# Nanobody design against a bacterial CRISPR-associated protein

A methionine, its flexible, sulfur-containing side chain projecting from a helix, was the most distinctive residue of the site on this target, a bacterial CRISPR-associated protein or possibly one domain of it. Alanines and a cysteine lay nearby, with charged residues toward both ends of the helix and a strand and loop alongside.

Target sequence: MFINLSNHPFASWSSSQLSAAREYGELQEIAFPNIDPELSKAAVQKEAAACVTMILETYPTENLTVHIMGELTFCYYAVRLLKKAGIRCLASTTERIVEETEDHQKLVRFSFVQFREY

Starting nanobody (VHH): EVQLVESGGGLVQPGGSLTLSCAASGFTVSDYPMAWYRQAPGKKRELVAGIFSSGSTFYDDSVKGRFTISRDNAKNSVYLQMNSLRAEDTAVYYCARVNPIEDGRPSAVWGQGTLVTVSS

All structures and effects on binding described here were computed predictions, and none was measured in a laboratory. Residues are numbered sequentially along each chain, without an antibody numbering scheme.

In the starting model, the methionine, target M54, lay against binder F58 and V98. The binder's CDR3 loop followed the helix, where the backbones of N99 and I101 hydrogen-bonded to target T53. CDR2 met target P33, N34, E47 and C51, while CDR1 rested on target A50 through the binder's own P33. At each step, a script mutated the template, meaning the best design so far.

## Step 1: A35W

A35W in CDR1 left the prediction essentially unchanged. The alanine had only grazed target M54, whereas tryptophan packed against it. Binder D31 also gained a backbone hydrogen bond to target K46 and binder I101 reached target V52, while binder S54 left target L39. There appeared to be room for a large ring here, but filling it brought no net benefit, and the starting design remained the template.

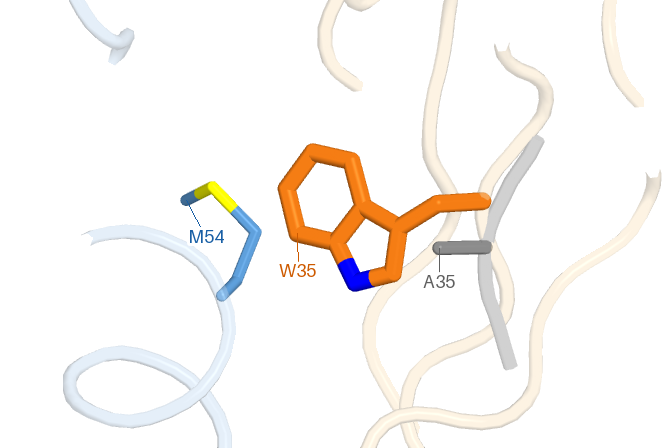
Binder A35W beside target M54, with the old side chain in gray, the new one in orange and the target in blue. Here and below, any dashes link polar atoms that lie close in one sampled model; only those that persist from model to model count as bonds in the text.

## Step 2: P100R

The CDR3 mutation P100R was strongly disfavored by the calculation. Proline had made only slight contact with target A49 and T53, yet the arginine variant could not be placed reliably on the target. Proline restricts backbone rotation, so it may have shaped the loop for its hydrogen-bonding neighbors, binder N99 and I101. It was retained.

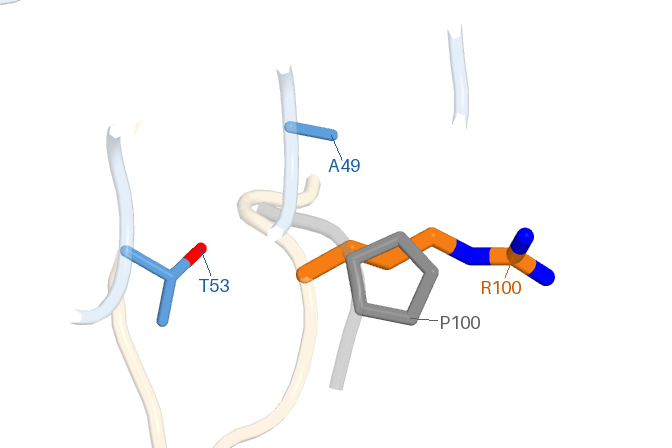
Binder P100R with target A49 and T53.

## Step 3: N99G and S107G

With N99G and S107G together in CDR3, the design underperformed in silico and was dropped. Binder N99 had bonded to target T53 through its backbone, and S107 had skimmed target T53 and E57. The variant's binding position was too uncertain to assign new contacts. Glycine can still form backbone bonds, so added loop flexibility was a plausible cause, although neither mutation was tested alone.

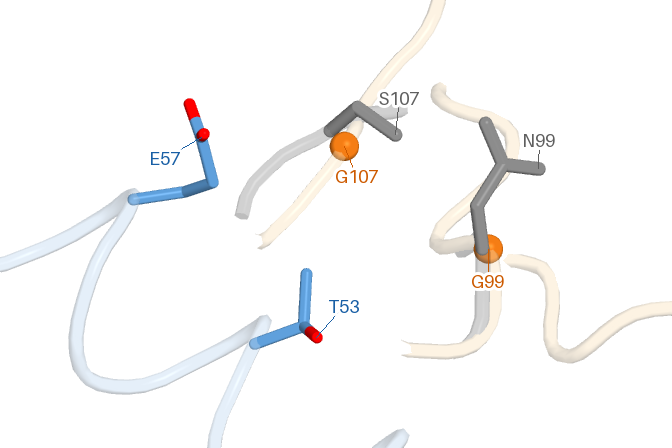
Binder N99G and S107G with target T53 and E57.

## Step 4: S54N

S54N in CDR2 came out about level with the template. Serine had touched target L39 and hydrogen-bonded to target E47 through both backbone and side chain. Asparagine bonded instead to the backbone of target N34. The binder shifted, bringing its L47 onto target T58 and its P100 and I101 into contact with target A49. One arrangement seemingly compensated for the other, and the template stayed as it was.

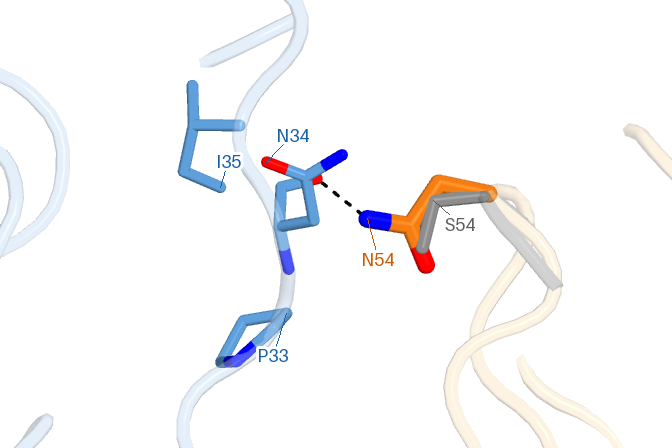
Binder S54N near target P33, N34 and I35, with the old binder laid onto the new pose.

## Step 5: S56G

The calculation was largely indifferent to S56G in CDR2. Serine had rested against target N34 and bonded to its backbone, while glycine made no consistent contact. The hydrogen bond from binder Y37 to target T58 also disappeared. These bonds therefore seemed dispensable in this design, but the mutation was not carried forward.

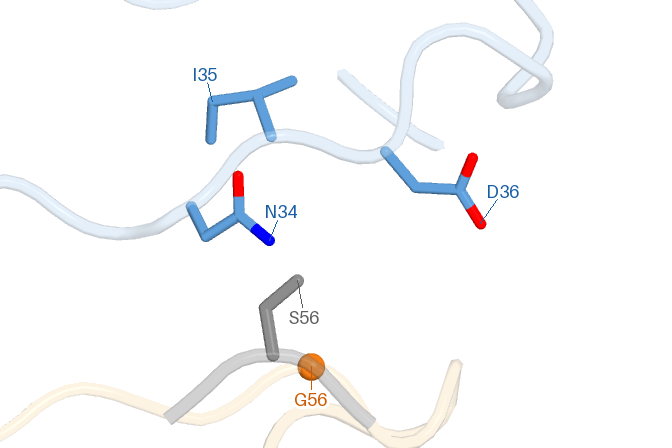
Binder S56G with target N34, I35 and D36.

## Step 6: A35S and F52M

Combining A35S in CDR1 with F52M in CDR2 was predicted to destabilize the complex severely. Binder A35 had been marginal to the interface, near target M54, but the F52 ring had packed among target P33, E47 and C51. No dependable arrangement emerged for the variant, which was discarded. Losing a rigid ring that bridged the target's loop and helix seemed the likelier cause, though a polar serine at position 35 could have contributed.

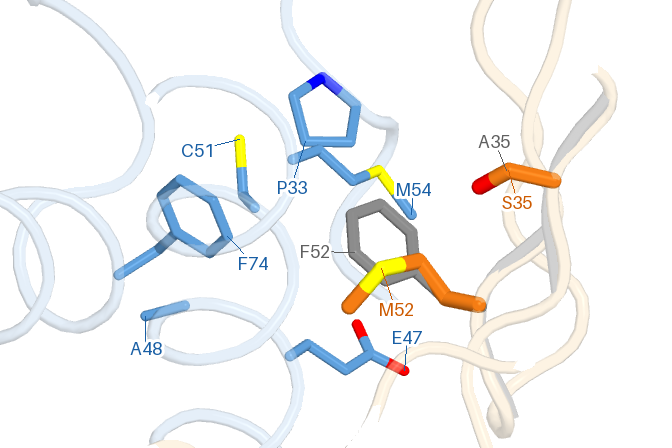
Binder A35S and F52M near target P33, E47, C51 and M54, with the variant laid onto the earlier design's pose.

## Step 7: F58L and A108M

The design carrying F58L in CDR2 and A108M in CDR3 came out far ahead in the prediction. Phenylalanine had lain on target M54, whereas leucine settled against target I30, P33 and C51. Methionine packed against target E57, which the shorter alanine had scarcely reached.

Binder Y59 and D61 also formed backbone-to-backbone hydrogen bonds with target A31 and E29, respectively, and binder K64 met target A31. Contacts from binder F52 to target C51 and binder P106 to target T53 were lost. Removing the ring may have let the two backbones approach, but the contributions of the mutations could not be separated. Both entered the template.

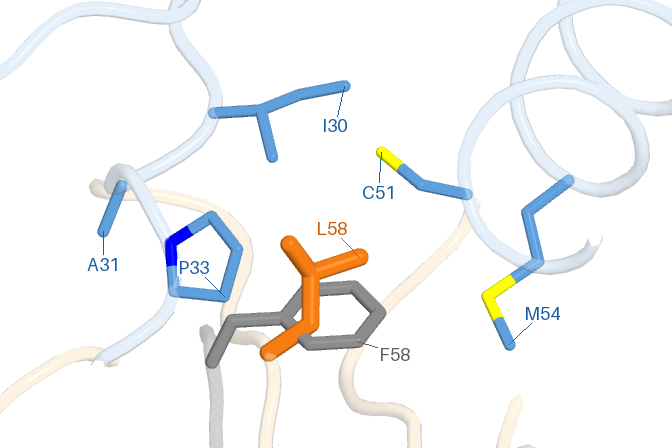
Binder F58L with target I30, A31, P33, C51 and M54.

## Step 8: L58Q

L58Q, at the same CDR2 position, outperformed the new template in silico. Leucine's packing against target I30, P33 and C51 gave way to glancing contacts with target I30, A31 and M54. As the binder moved, its D31 and Y32 engaged target K46, and its F52 exchanged target A50 for C51. Binder Y37 and L47 lost their contacts with target M54.

Glutamine's own contacts did not explain the gain, which may have come from the repositioning. Q58 was carried forward.

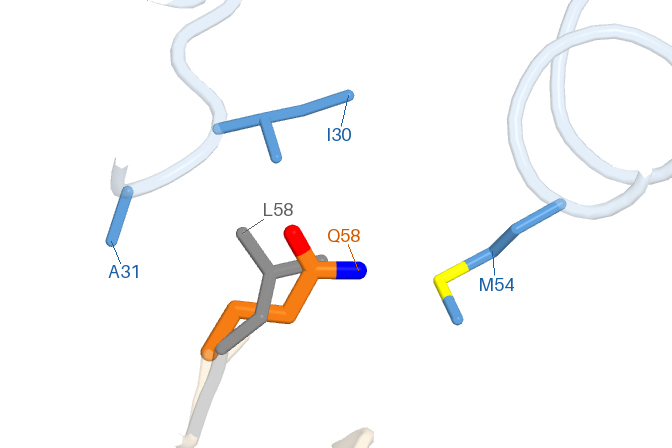
Binder L58Q near target I30, A31 and M54, with the old binder laid onto the new pose.

## Step 9: S56R

The modelled interface deteriorated with S56R in CDR2. Arginine kept serine's packing against target P33 and formed a salt bridge with target E47, but gave up the bond to the backbone of target N34. Binder D31 and Y32 left target K46, and binder F52 left target P33. Despite some gains elsewhere, accommodating the long side chain apparently cost more than the charge pair returned. Serine stayed.

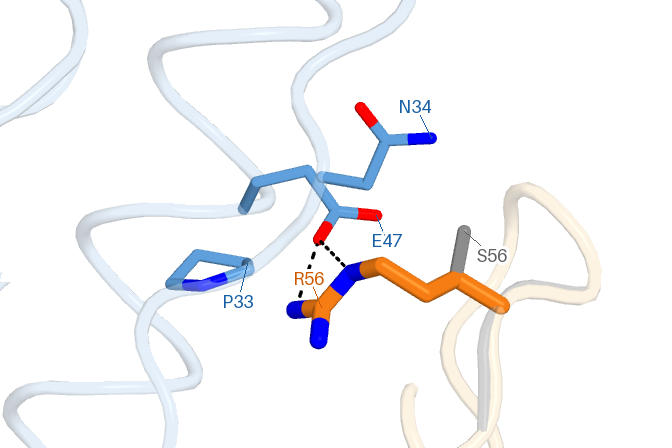
Binder S56R near target P33, N34 and E47, with the old binder laid onto the new pose.

## Step 10: S54N and T57N

S54N and T57N, both in CDR2, made no appreciable difference to the prediction. In this template binder S54 already bonded to the backbone of target N34, and asparagine did the same. Binder position 57 only brushed target A31 with either residue. These polar exchanges preserved the contacts and were not adopted.

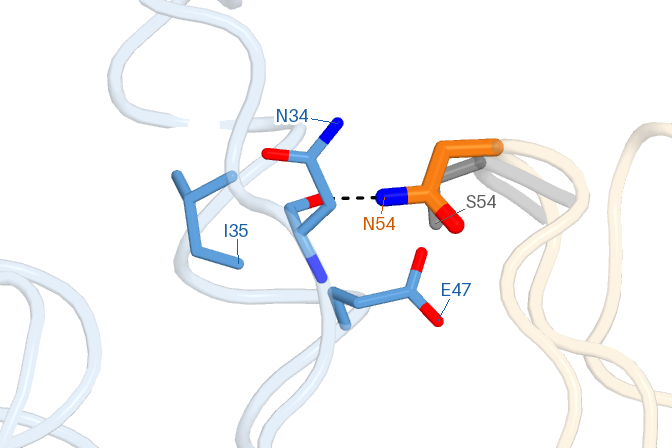
Binder S54N with target N34, I35 and E47.

## Step 11: Y32H and S56V

Y32H in CDR1, paired with S56V in CDR2, came out behind in the prediction. Histidine retained little of tyrosine's contact with target K46. Valine packed against target P33 and N34 but had no hydroxyl to bond to the N34 backbone. Since glycine had earlier lost that bond without penalty, valine's branched bulk or the reduced CDR1 contact seemed a better explanation. Neither mutation was kept.

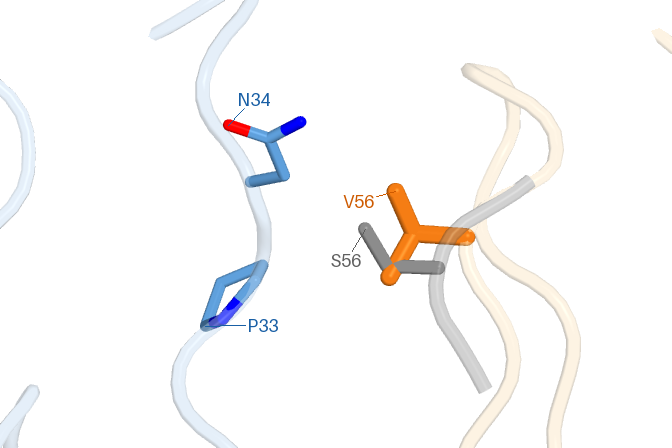
Binder S56V with target P33 and N34.

## Step 12: F52Q and N99H

The calculation heavily disfavored F52Q in CDR2 together with N99H in CDR3. The template had held binder F52 against target P33, E47 and C51, and the N99 backbone against target T53. The variant had no trustworthy placement and was set aside. Both replacements of F52 had now accompanied a large decline, suggesting a need for the ring, although each came with a second mutation.

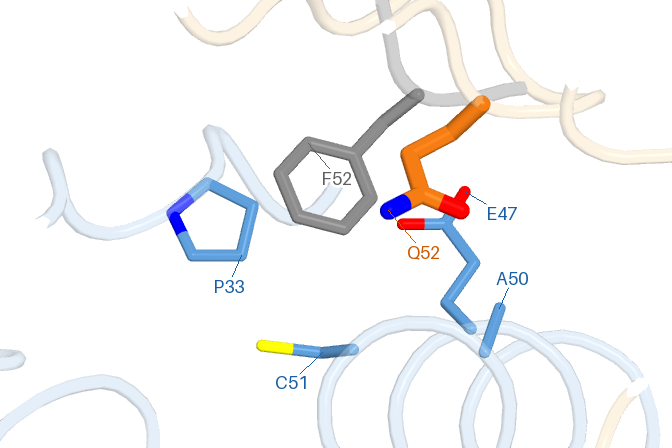
Binder F52Q with target P33, E47, A50 and C51.

## Step 13: Q58I

Q58I in CDR2 underperformed by a wide margin in silico. Isoleucine packed against target I30, which glutamine had only grazed, but binder S53 lost its hydrogen bonds to target E47 and binder S54 its bond to target N34. Leucine had been accommodated here, so hydrophobicity alone was an unlikely cause. Isoleucine branches next to the backbone and may have displaced the loop. The template kept glutamine.

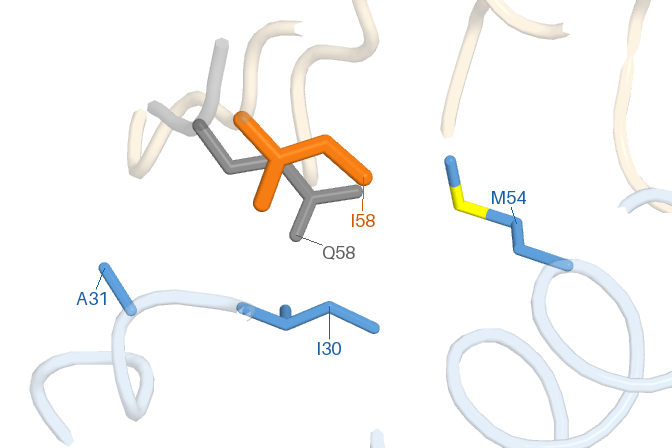
Binder Q58I with target I30, A31 and M54.

## Step 14: P100Y

With P100Y in CDR3, the modelled interface deteriorated sharply. Proline by now lay against target K46 and A49, while tyrosine contacted only K46. Binder D31 and Y32 lost their hold on that lysine, and binder S53 lost a bond to target E47. Together with the arginine result, this suggested that the position needed proline's compactness, its rigidity or both. Proline again stayed.

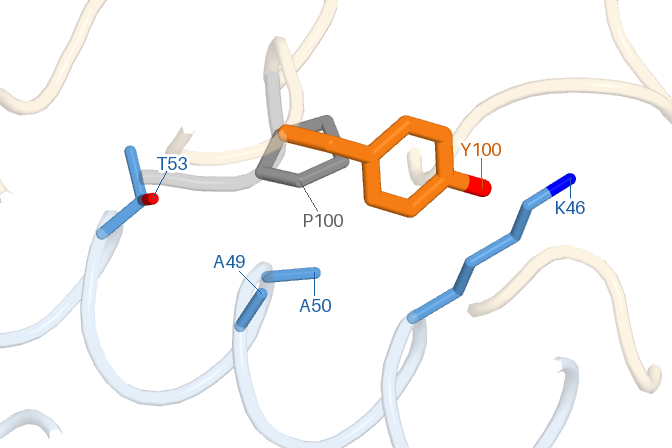
Binder P100Y with target K46, A49, A50 and T53.

## Step 15: P33M

P33M in the binder's CDR1 was predicted to stabilize the complex greatly. Proline had reached only target A50, whereas methionine spanned A50 and M54. Binder framework residue L47 also returned to target M54. Binder S54 switched its hydrogen bonding from target N34 to E47, while binder Y32 left target K46 and binder S53 lost a bond to E47.

The gain belonged to this single mutation, probably because a longer nonpolar side chain covered more of the helix's hydrophobic face. M33 joined the template.

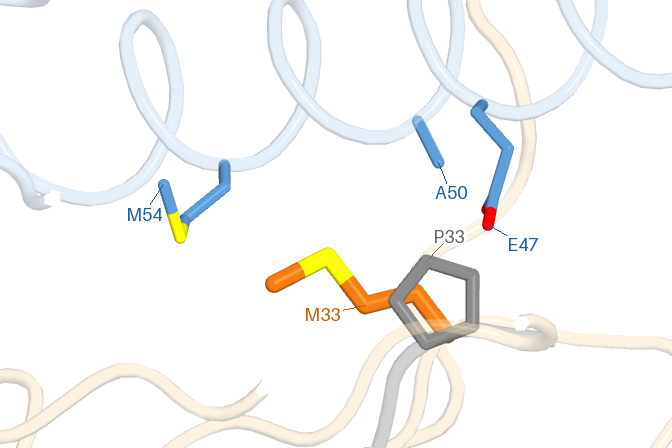
Binder P33M with target E47, A50 and M54.

## Step 16: Q58K and P106Y

Q58K in CDR2 and P106Y in CDR3 were jointly disfavored by the calculation. In the current template, glutamine packed against target A31 and bonded to its backbone. Lysine instead touched target I30 and bonded to the backbone of target E29. Tyrosine preserved proline's contacts with target T53, L56 and E57 and added a bond to the L56 backbone, while binder Y37 moved its packing from target T58 to E57. These contacts offered no clear reason for the decline, and the pair was dropped.

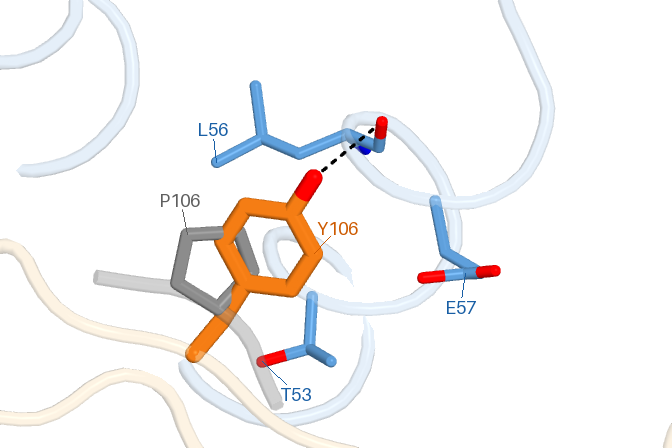
Binder P106Y with target T53, L56 and E57.

## Step 17: S54Y and S56R

The CDR2 pair S54Y and S56R fell behind the template in the prediction. Tyrosine replaced serine's hydrogen bonds to target E47 with packing against target N34, L39 and E47. Arginine stayed on target P33 but bonded to the backbone of target F32 instead of N34. Binder S53 gained a bond to target E47, while binder Q58 lost its hold on target A31. Arginine had already been unfavorable alone, so tyrosine's share was uncertain. Both serines remained.

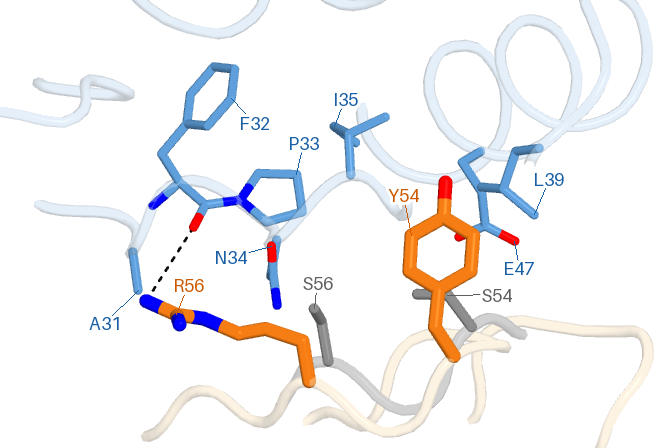
Binder S54Y and S56R with target A31, F32, P33, N34, L39 and E47.

## Step 18: M33F

M33F in CDR1 performed on a par with the template in silico. Phenylalanine covered target A50 and M54 just as methionine had, although binder S53 lost its backbone bond to target E47. Nonpolar reach thus seemed to matter more here than exact shape. Methionine was retained.

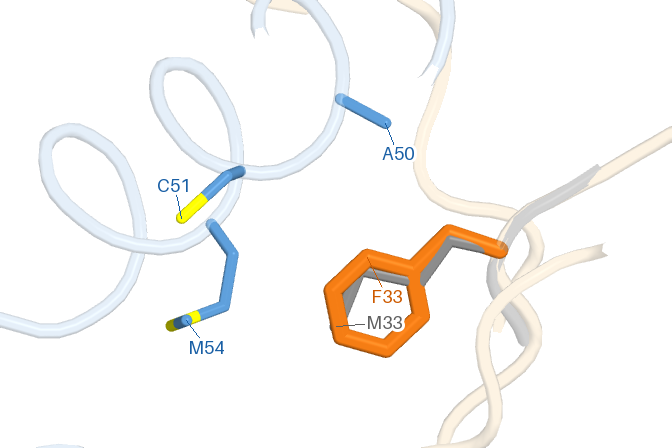
Binder M33F with target A50, C51 and M54.

## The design with P33M, F58Q and A108M

The best design overall was the template from step 15: EVQLVESGGGLVQPGGSLTLSCAASGFTVSDYMMAWYRQAPGKKRELVAGIFSSGSTQYDDSVKGRFTISRDNAKNSVYLQMNSLRAEDTAVYYCARVNPIEDGRPSMVWGQGTLVTVSS

It differed from the start by P33M, F58Q and A108M, came out far ahead of it in the prediction, and had a confidently modelled interface.

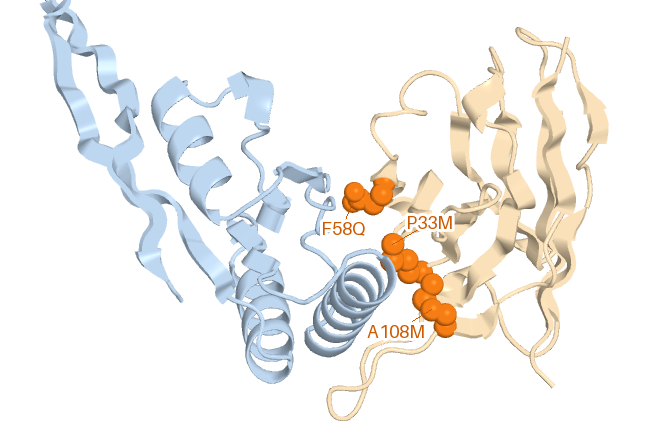
The whole final complex, with the target in pale blue, the binder in pale orange and the side chains of P33M, F58Q and A108M as orange spheres.

The predictions favored a binder that covered the target's nonpolar A50, C51 and M54. The clearest evidence was for a sizeable hydrophobic residue, methionine or phenylalanine, at binder position 33. Binder L47, V98 and an aromatic F52 completed that cover, though F52 was only ever replaced alongside another mutation.

In CDR3, they favored proline at position 100, between the N99 and I101 backbones that bonded to target T53. Binder P106 and M108 lay against target E57, and framework Y37 bonded to target T58, but their individual value was not isolated. In CDR2, the preferred residues were glutamine at position 58, facing target A31, a small residue at 56, and serine or asparagine at 54, near target E47 and N34.

The calculations argued against large residues at binder position 100, isoleucine at 58 and arginine at 56. Less directly, they argued against removing the F52 ring or putting glycines at both 99 and 107. An added salt bridge or packing contact did not by itself raise predicted affinity, and was best judged by what happened to the rest of the interface.